# Designing a minibinder against flavodoxin

The target, a bacterial flavodoxin: MAKAIVIYGSTTGSTEELSGSVVEGLTEGGLEVTLKNVVDANVNELKDYEVIVLGSSTWEEGELQDDFIDFHDKMKDVSLTDKKSAVFGLGDSDGYPDTFCKAVDILEEKLKECGAKLIIEGLKIDGDIDDQASNKAKEWALKIAKSI

The starting binder, 94 residues long: MTQEEKKAKVKEIYDKHAPEILEQANKFIKKGEETGDDEELRKAGKYAQKQIKVIVQEAKKAFNDPEVMRFINKKVKKLYHRIMDKVREVRKKR

Co-folded model of the target and the binder:
């Protein structure tokens, strides 16, 4: 059974809620899933998983969620060659059209820098979390698991 | 307890904190405008994120209910955007 880790950075809990739907999809697809708030995660544990899924909302003028900043910086020291990866996040296209879900792009770039493969297009959820967003995240995650 | 009653109680948590958050964030913004120091403007955004996290955690301790949490999420995000609109206005003048 392939092992996956889902790491999220969440200020208001929306990204945390969305990460639960991601875990549901990966688990239904047959993966063994570990879920962590980024404050509880260590970059050195990433290499212990075959699948790495990162999630962050976009804050400020296009920045990572605050707790994710230090983790992202420390990722520069980790090799993820041959690891499969994916990224999800929330943004607000009405309030921040120029930087919509830029946190997803930032994390995808870092994963590629580490040598990981992005196996699916990043999930960018616009606006408030609702049941449709949760179902979309679960379906997205199921596709990840089926590709493993 | 009804969903309306739970929402009313978490709104009390919001109302307790929000005026002071806005006041303090505005102090950072004013200082940044007066000194031209962008770091003071960044403090306003960082302060706002930290304080809305406090509101959300208090609401979660009171009611760990998805509908209630989505309700408070909307309120605190609106507060954050209001602060950041002011930060952007000051940055455009610089």
């Amino acid at each position: 059974m392939a092992k996956a880790i889902v790491i999220y950075g969440s200020t208001t809990g929306s990204t945390e809620e969305l990460s639960g739907s991601v875990v549901e999809g990966l688990t239904e697809g047959g993966l063994e899933v570990t879920l962590k708030n980024v404050v509880d995660a260590n970059v050195n544990e990433l290499k212990d998983y075959e699948v790495i899924v990162l999630g962050s909302s976009t804050w400020e003028e296009g920045e990572l969620q605050d707790d994710f900043i230090d983790f992202h910086d420390k990722m520069k020291d980790v090799s993820l060659t041959d690891k499969k990866s994916a990224v999800f996040g929330l943004g607000d296209s009405d309030g921040y059209p120029d930087t919509f879900c830029k946190a997803v792009d930032i994390l995808e770039e870092k994963l590629k820098e580490c040598g990981a493969k992005l196996i699916i297009e990043g999930l960018k959820i616009d606006g408030d979390i609702d049941d449709q967003a949760s179902n979309k995240a679960k379906e997205w995650a199921l596709k990840i698991a089926k590709s493993i | 307890m009804t969903q309306e009653e739970k929402k009313a109680k978490v709104k009390e948590i919001y109302d307790k904190h929000a005026p002071e958050i806005l006041e303090q964030a505005n102090k950072f913004i004013k200082k940044g405008e007066e000194t031209g120091d962008d770091e003071e403007l960044r403090k306003a955004g960082k302060y706002a994120q930290k304080q809305i996290k406090v509101i959300v955690q208090e609401a979660k301790k009171a009611f760990n209910d998805p509908e209630v949490m989505r309700f408070i999420n909307k309120k605190v995000k609106k507060l954050y955007h209001r602060i950041m609109d002011k930060v952007r206005e000051v940055r455009k003048k610089r």

The target site is rich in acidic residues, including Glu16, Glu17, Glu60, Asp66 and Asp67. Among them lie a loop from Ser10 to Gly13 and the aromatic rings of Trp59 and Tyr96. The binder faces this surface with its second and third helices.

All structures and outcomes here are computed, and none comes from an experiment. Each step mutates the best design so far and is compared with it.

## Step 1: Arg70 to Tyr, Met84 to Asn

On the binder's third helix, Arg70 forms salt bridges with target Glu17 and Asp131, while Met84 grazes Glu60 and Tyr96. Suppose both mutations were present. Would the binder be expected to become poorer?

Prediction: No, about as good as before. Tyr70 hydrogen-bonds to target Asp128 and Asn84 to Tyr96, perhaps offsetting the lost salt bridges. The starting design stays.

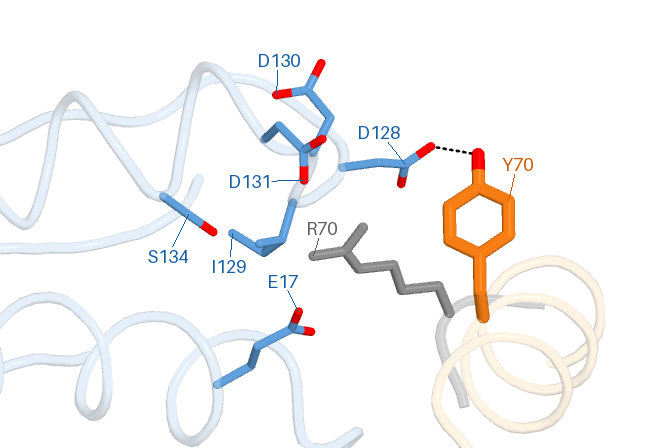
Arg70 to Tyr near target Glu17, Asp128 and Asp131, with the old side chain gray, the new one orange and target residues blue. Only one of the repeated predictions is pictured each time, with dashes for its possible hydrogen bonds; the text follows the consensus of the predictions, so the two can differ.

## Step 2: Lys46 to Asn, Val56 to Asn

On the binder's second helix, Lys46 pairs with target Glu63 and Asp66, and Val56 rests against Thr12. What are these mutations likely to do to binding?

Prediction: Likely diminish it. The binder can no longer be placed reliably, so its contacts are unknown. Losing a positive charge or a nonpolar contact could be responsible. The pair is dropped.

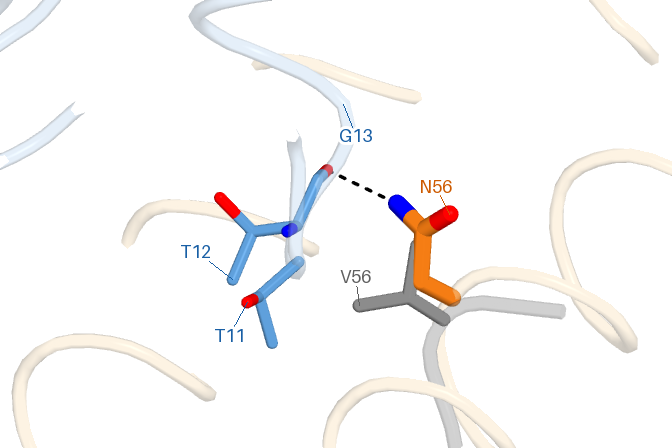
Val56 to Asn beside target Thr11, Thr12 and Gly13.

## Step 3: His81 to Ile

Binder His81, on the third helix, hydrogen-bonds to target Asp92. Say we put isoleucine there. Gain, loss, or no real change in predicted binding?

Prediction: No real change. Ile81 only brushes Asp92 and Tyr96, suggesting that the hydrogen bond contributes little. His81 stays.

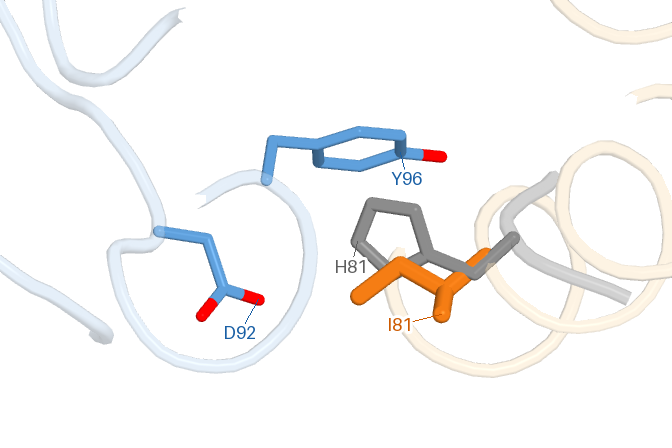
His81 to Ile near target Asp92 and Tyr96.

## Step 4: Gln49 to Arg, Lys77 to Met

Binder Gln49, on the second helix, lies against target Trp59 and hydrogen-bonds to Glu60. Lys77, on the third, hydrogen-bonds to Ser14. With these mutations, is modelled binding tightened or loosened?

Prediction: Tightened, by the look of it. Arg49 keeps the Trp59 contact and forms salt bridges with Glu60 and Asp66, while Met77 also settles against Trp59. Binder Arg42 and Lys46 lose their salt bridges. Positive charge between two acids and a nonpolar chain against the ring both plausibly help, though their shares cannot be separated. Both mutations are carried forward.

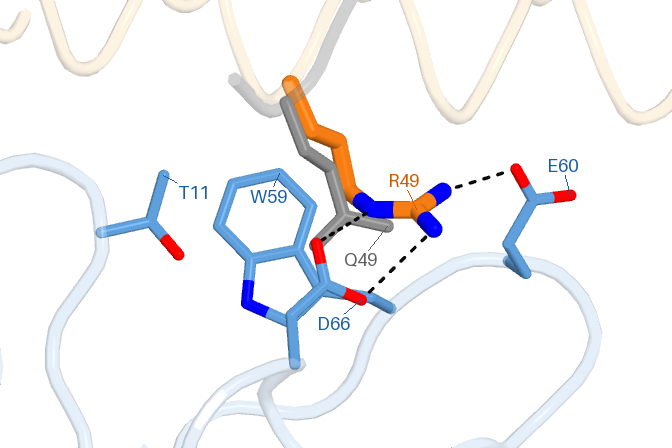
Gln49 to Arg among target Trp59, Glu60 and Asp66.

## Step 5: Arg42 to Lys, His81 to Asn

Binder Arg42, on the second helix, now has no stable target contact, and His81 only skims Asp92. Following these mutations, how does predicted binding compare with the best design so far?

Prediction: It is comparable. Neither new side chain engages the target consistently, so little seems to be at stake. Neither is kept.

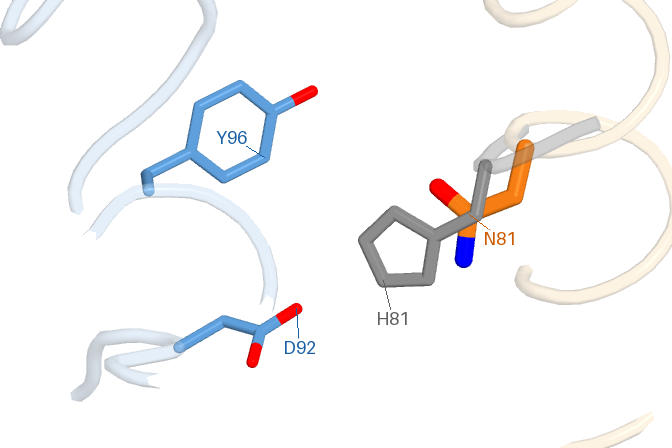
His81 to Asn near target Asp92 and Tyr96.

## Step 6: Val56 to Asn, Arg88 to Val

Binder Val56 sits against target Thr12, and Arg88, on the third helix, lightly touches Gly95 and Tyr96. Is computed binding increased, decreased, or unchanged by these mutations?

Prediction: Decreased. Asn56 still touches Thr12 and hydrogen-bonds to its backbone, but Val88 makes no lasting contact, and binder Val76 loses Thr12. Asn56 has now appeared in two setbacks, hinting that a nonpolar side chain suits this spot, although each included another mutation. The pair is dropped.

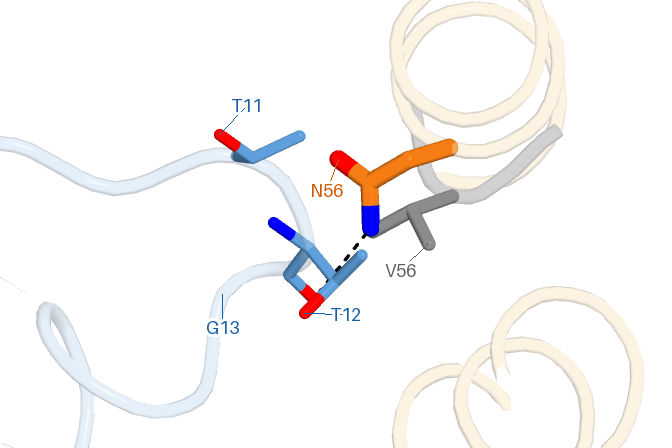
Val56 to Asn next to target Thr11, Thr12 and Gly13.

## Step 7: Ala62 to Glu

Binder Ala62, on the second helix, makes no regular contact with the target. Suppose it were glutamate. Would the binder be expected to become poorer?

Prediction: No, about as good as before. Glu62 also stays clear of the target, probably too far from its acids for repulsion to matter. Ala62 stays.

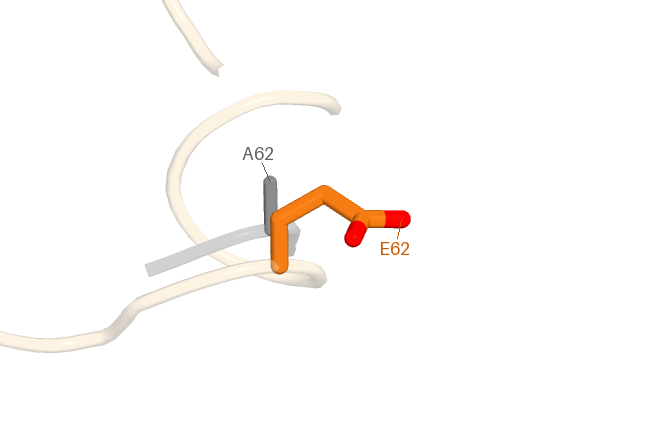
Ala62 to Glu, with no target residue close enough to be drawn.

## Step 8: Val56 to Glu, Val76 to Ala

These binder valines, one on each contacting helix, both press against target Thr12. What are the mutations likely to do to binding?

Prediction: Likely diminish it greatly. No dependable binding arrangement emerges. The pair probably strips nonpolar cover from Thr12 while bringing negative charge to an acidic surface. Both valines stay.

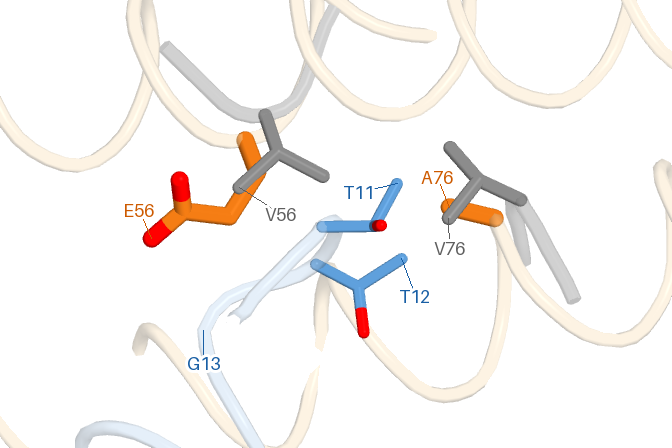
Val56 to Glu and Val76 to Ala around target Thr11, Thr12 and Gly13.

## Step 9: Asn73 to Ala

Binder Asn73, on the third helix, hydrogen-bonds to target Thr12, including its backbone, and to Ser14. Say we put alanine there. Gain, loss, or no real change in predicted binding?

Prediction: A large gain, from this mutation alone. Ala73 makes only light contact with Thr12 and Ser14. Binder Met77 now reaches Thr12, and Ile52 shifts from Thr12 to Thr11. The smaller side chain may let the loop nestle between the helices, and asparagine's hydrogen bonds may not have repaid the cost of shedding water. Ala73 is carried forward.

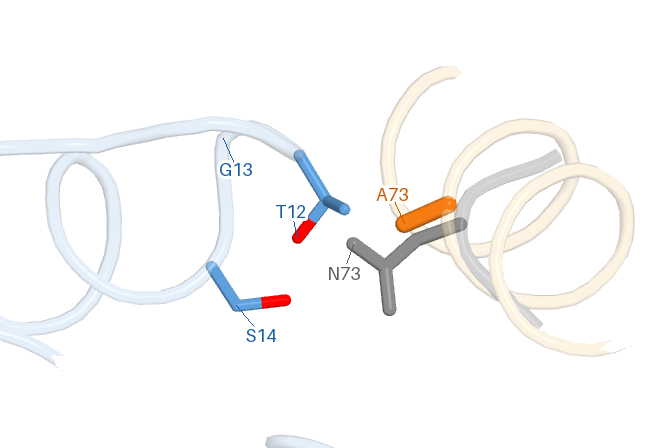
Asn73 to Ala beside target Thr12, Gly13 and Ser14.

## Step 10: Lys53 to Gln

Binder Lys53, on the second helix, leans on target Thr11 and forms a salt bridge with Asp67. With glutamine there, is modelled binding tightened or loosened?

Prediction: Seemingly neither. Gln53 keeps the Thr11 contact and hydrogen-bonds to Asp67 and the Ser10 backbone, apparently making up for the missing charge. Lys53 stays.

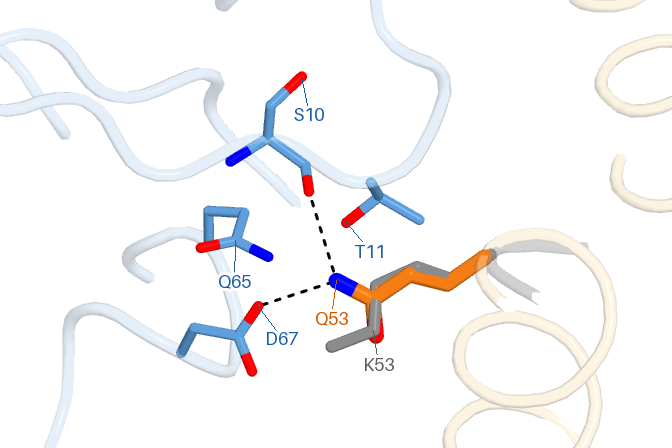
Lys53 to Gln near target Ser10, Thr11 and Asp67.

## Step 11: Arg49 to Met, Ile52 to Val

Binder Arg49 lies on target Trp59 and bridges Glu60 and Asp66. One helical turn away, Ile52 touches Thr11. Following these mutations, how does predicted binding compare with the best design so far?

Prediction: It is far worse, and the binder's position becomes uncertain. Methionine cannot form salt bridges and valine has less reach, so either or both could explain the loss. The pair is dropped.

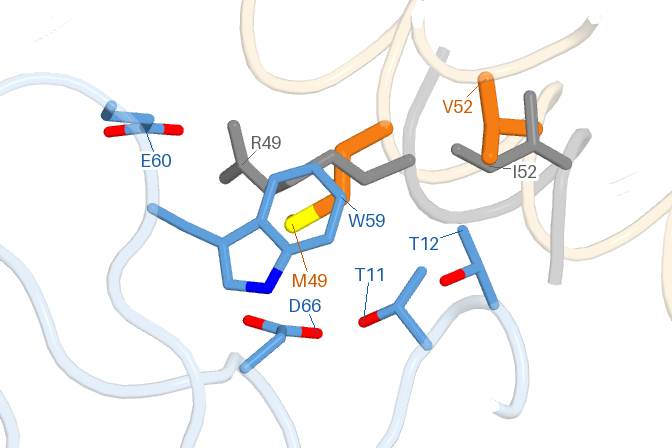
Arg49 to Met and Ile52 to Val near target Thr11, Trp59, Glu60 and Asp66.

## Step 12: Lys53 to Arg, Arg70 to Lys

Binder Lys53 contacts target Thr11 and Asp67. Arg70 pairs with Glu17 and Asp131 and lies against Asp130. Is computed binding increased, decreased, or unchanged by these mutations?

Prediction: Sharply decreased, although charge is conserved. Arg53 keeps Asp67 but loses Thr11, and Lys70 keeps only its salt bridge to Glu17. Gln53 and Tyr70 were tolerated earlier, each with both close packing and hydrogen bonds, so fit may matter more than charge here. Neither mutation is kept.

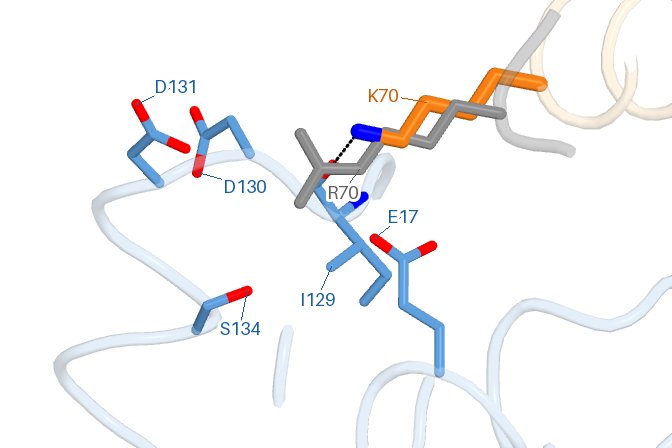
Arg70 to Lys near target Glu17, Asp130 and Asp131.

## Step 13: Lys60 to Arg

Binder Lys60, on the second helix, forms a salt bridge with target Glu16. Suppose it were arginine. Would the binder be expected to become poorer?

Prediction: Yes, a poorer one. Arg60 keeps the salt bridge and adds close contact with Glu16, so the contacts do not explain the decline. Lys60 stays.

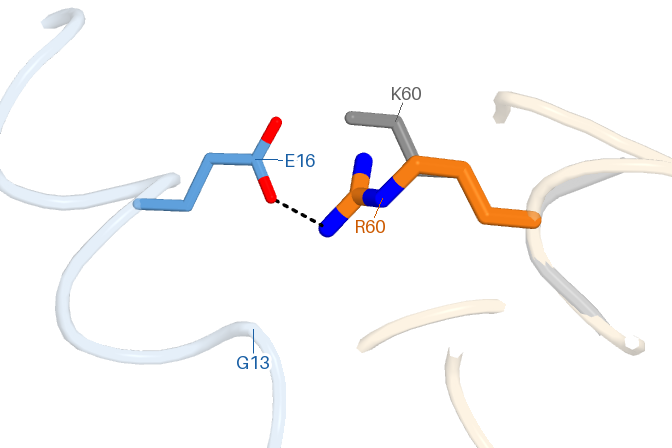
Lys60 to Arg beside target Gly13 and Glu16.

## Step 14: Arg42 to His, Arg49 to Ile

In the best design so far, binder Arg42 again pairs with target Glu63, while Arg49 contacts Trp59, Glu60 and Asp66. What are these mutations likely to do to binding?

Prediction: Likely diminish it. His42 merely grazes Glu60. Ile49 still touches Trp59 and Glu60 but forms no salt bridges, though binder Lys46 picks up one with Glu60. Together with step 11, this suggests that position 49 benefits from positive charge, although neither step isolates it. The pair is dropped.

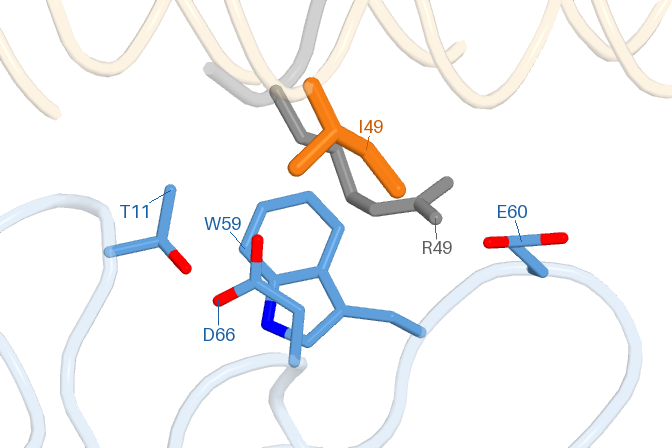
Arg49 to Ile among target Trp59, Glu60 and Asp66.

## Step 15: Gly45 to Phe, Met84 to Arg

Binder Gly45, on the second helix, just reaches target Glu60. Met84, on the third, brushes Glu60 and Tyr96. Say we engineered in both mutations. Gain, loss, or no real change in predicted binding?

Prediction: Gain. Phe45 lies against Glu60, while Arg84 only skims Glu60, Gly95 and Tyr96. Binder Tyr80 gains packing and a hydrogen bond with Glu60, and Arg88 hydrogen-bonds to the Gly95 backbone. Closer enclosure of Glu60 and extra positive charge may both contribute. Both mutations are kept.

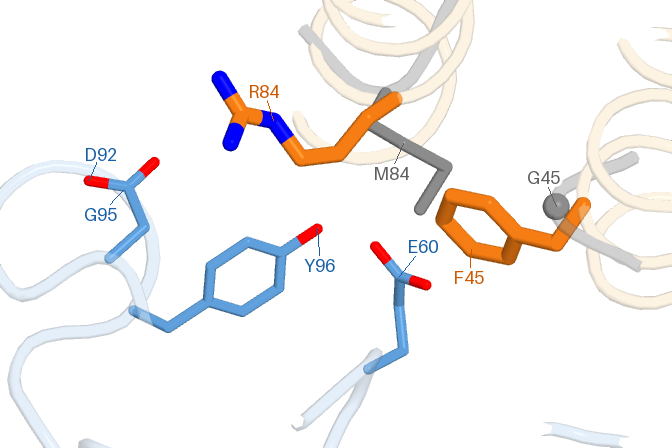
Gly45 to Phe and Met84 to Arg near target Glu60, Gly95 and Tyr96.

## What this target wants from a binder

The best design overall: MTQEEKKAKVKEIYDKHAPEILEQANKFIKKGEETGDDEELRKAFKYARKQIKVIVQEAKKAFNDPEVMRFIAKKVMKLYHRIRDKVREVRKKR

It differs from the start at Phe45, Arg49, Ala73, Met77 and Arg84. It is predicted to bind far better, with a confidently modelled interface.

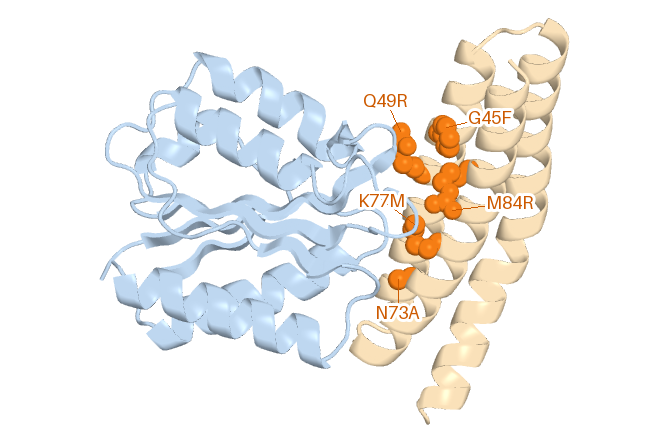
The whole final complex, with the target pale blue, the binder pale orange and side chains that differ from the start as orange spheres.

The predictions favor nonpolar cover for target Thr11 and Thr12, supplied by binder Ile52, Val56, Val76 and Met77, with a small alanine at position 73. Around target Trp59 and Glu60, they favor the long or aromatic side chains of binder Phe45, Arg49, Met77 and Tyr80, with Arg49 also pairing with Glu60 and Asp66.

Elsewhere, they favor binder Lys60 against target Glu16, lysine or glutamine at 53 against Thr11 and Asp67, and Arg70 against Glu17 and Asp131. Binder positions 62 and 81 appear tolerant.

The predictions argue against polar or acidic residues at binder position 56, nonpolar ones at 49, and trimming Ile52 or Val76, though these warnings all come from paired mutations. They also discourage treating lysine and arginine as interchangeable, or keeping a residue solely for its hydrogen bonds.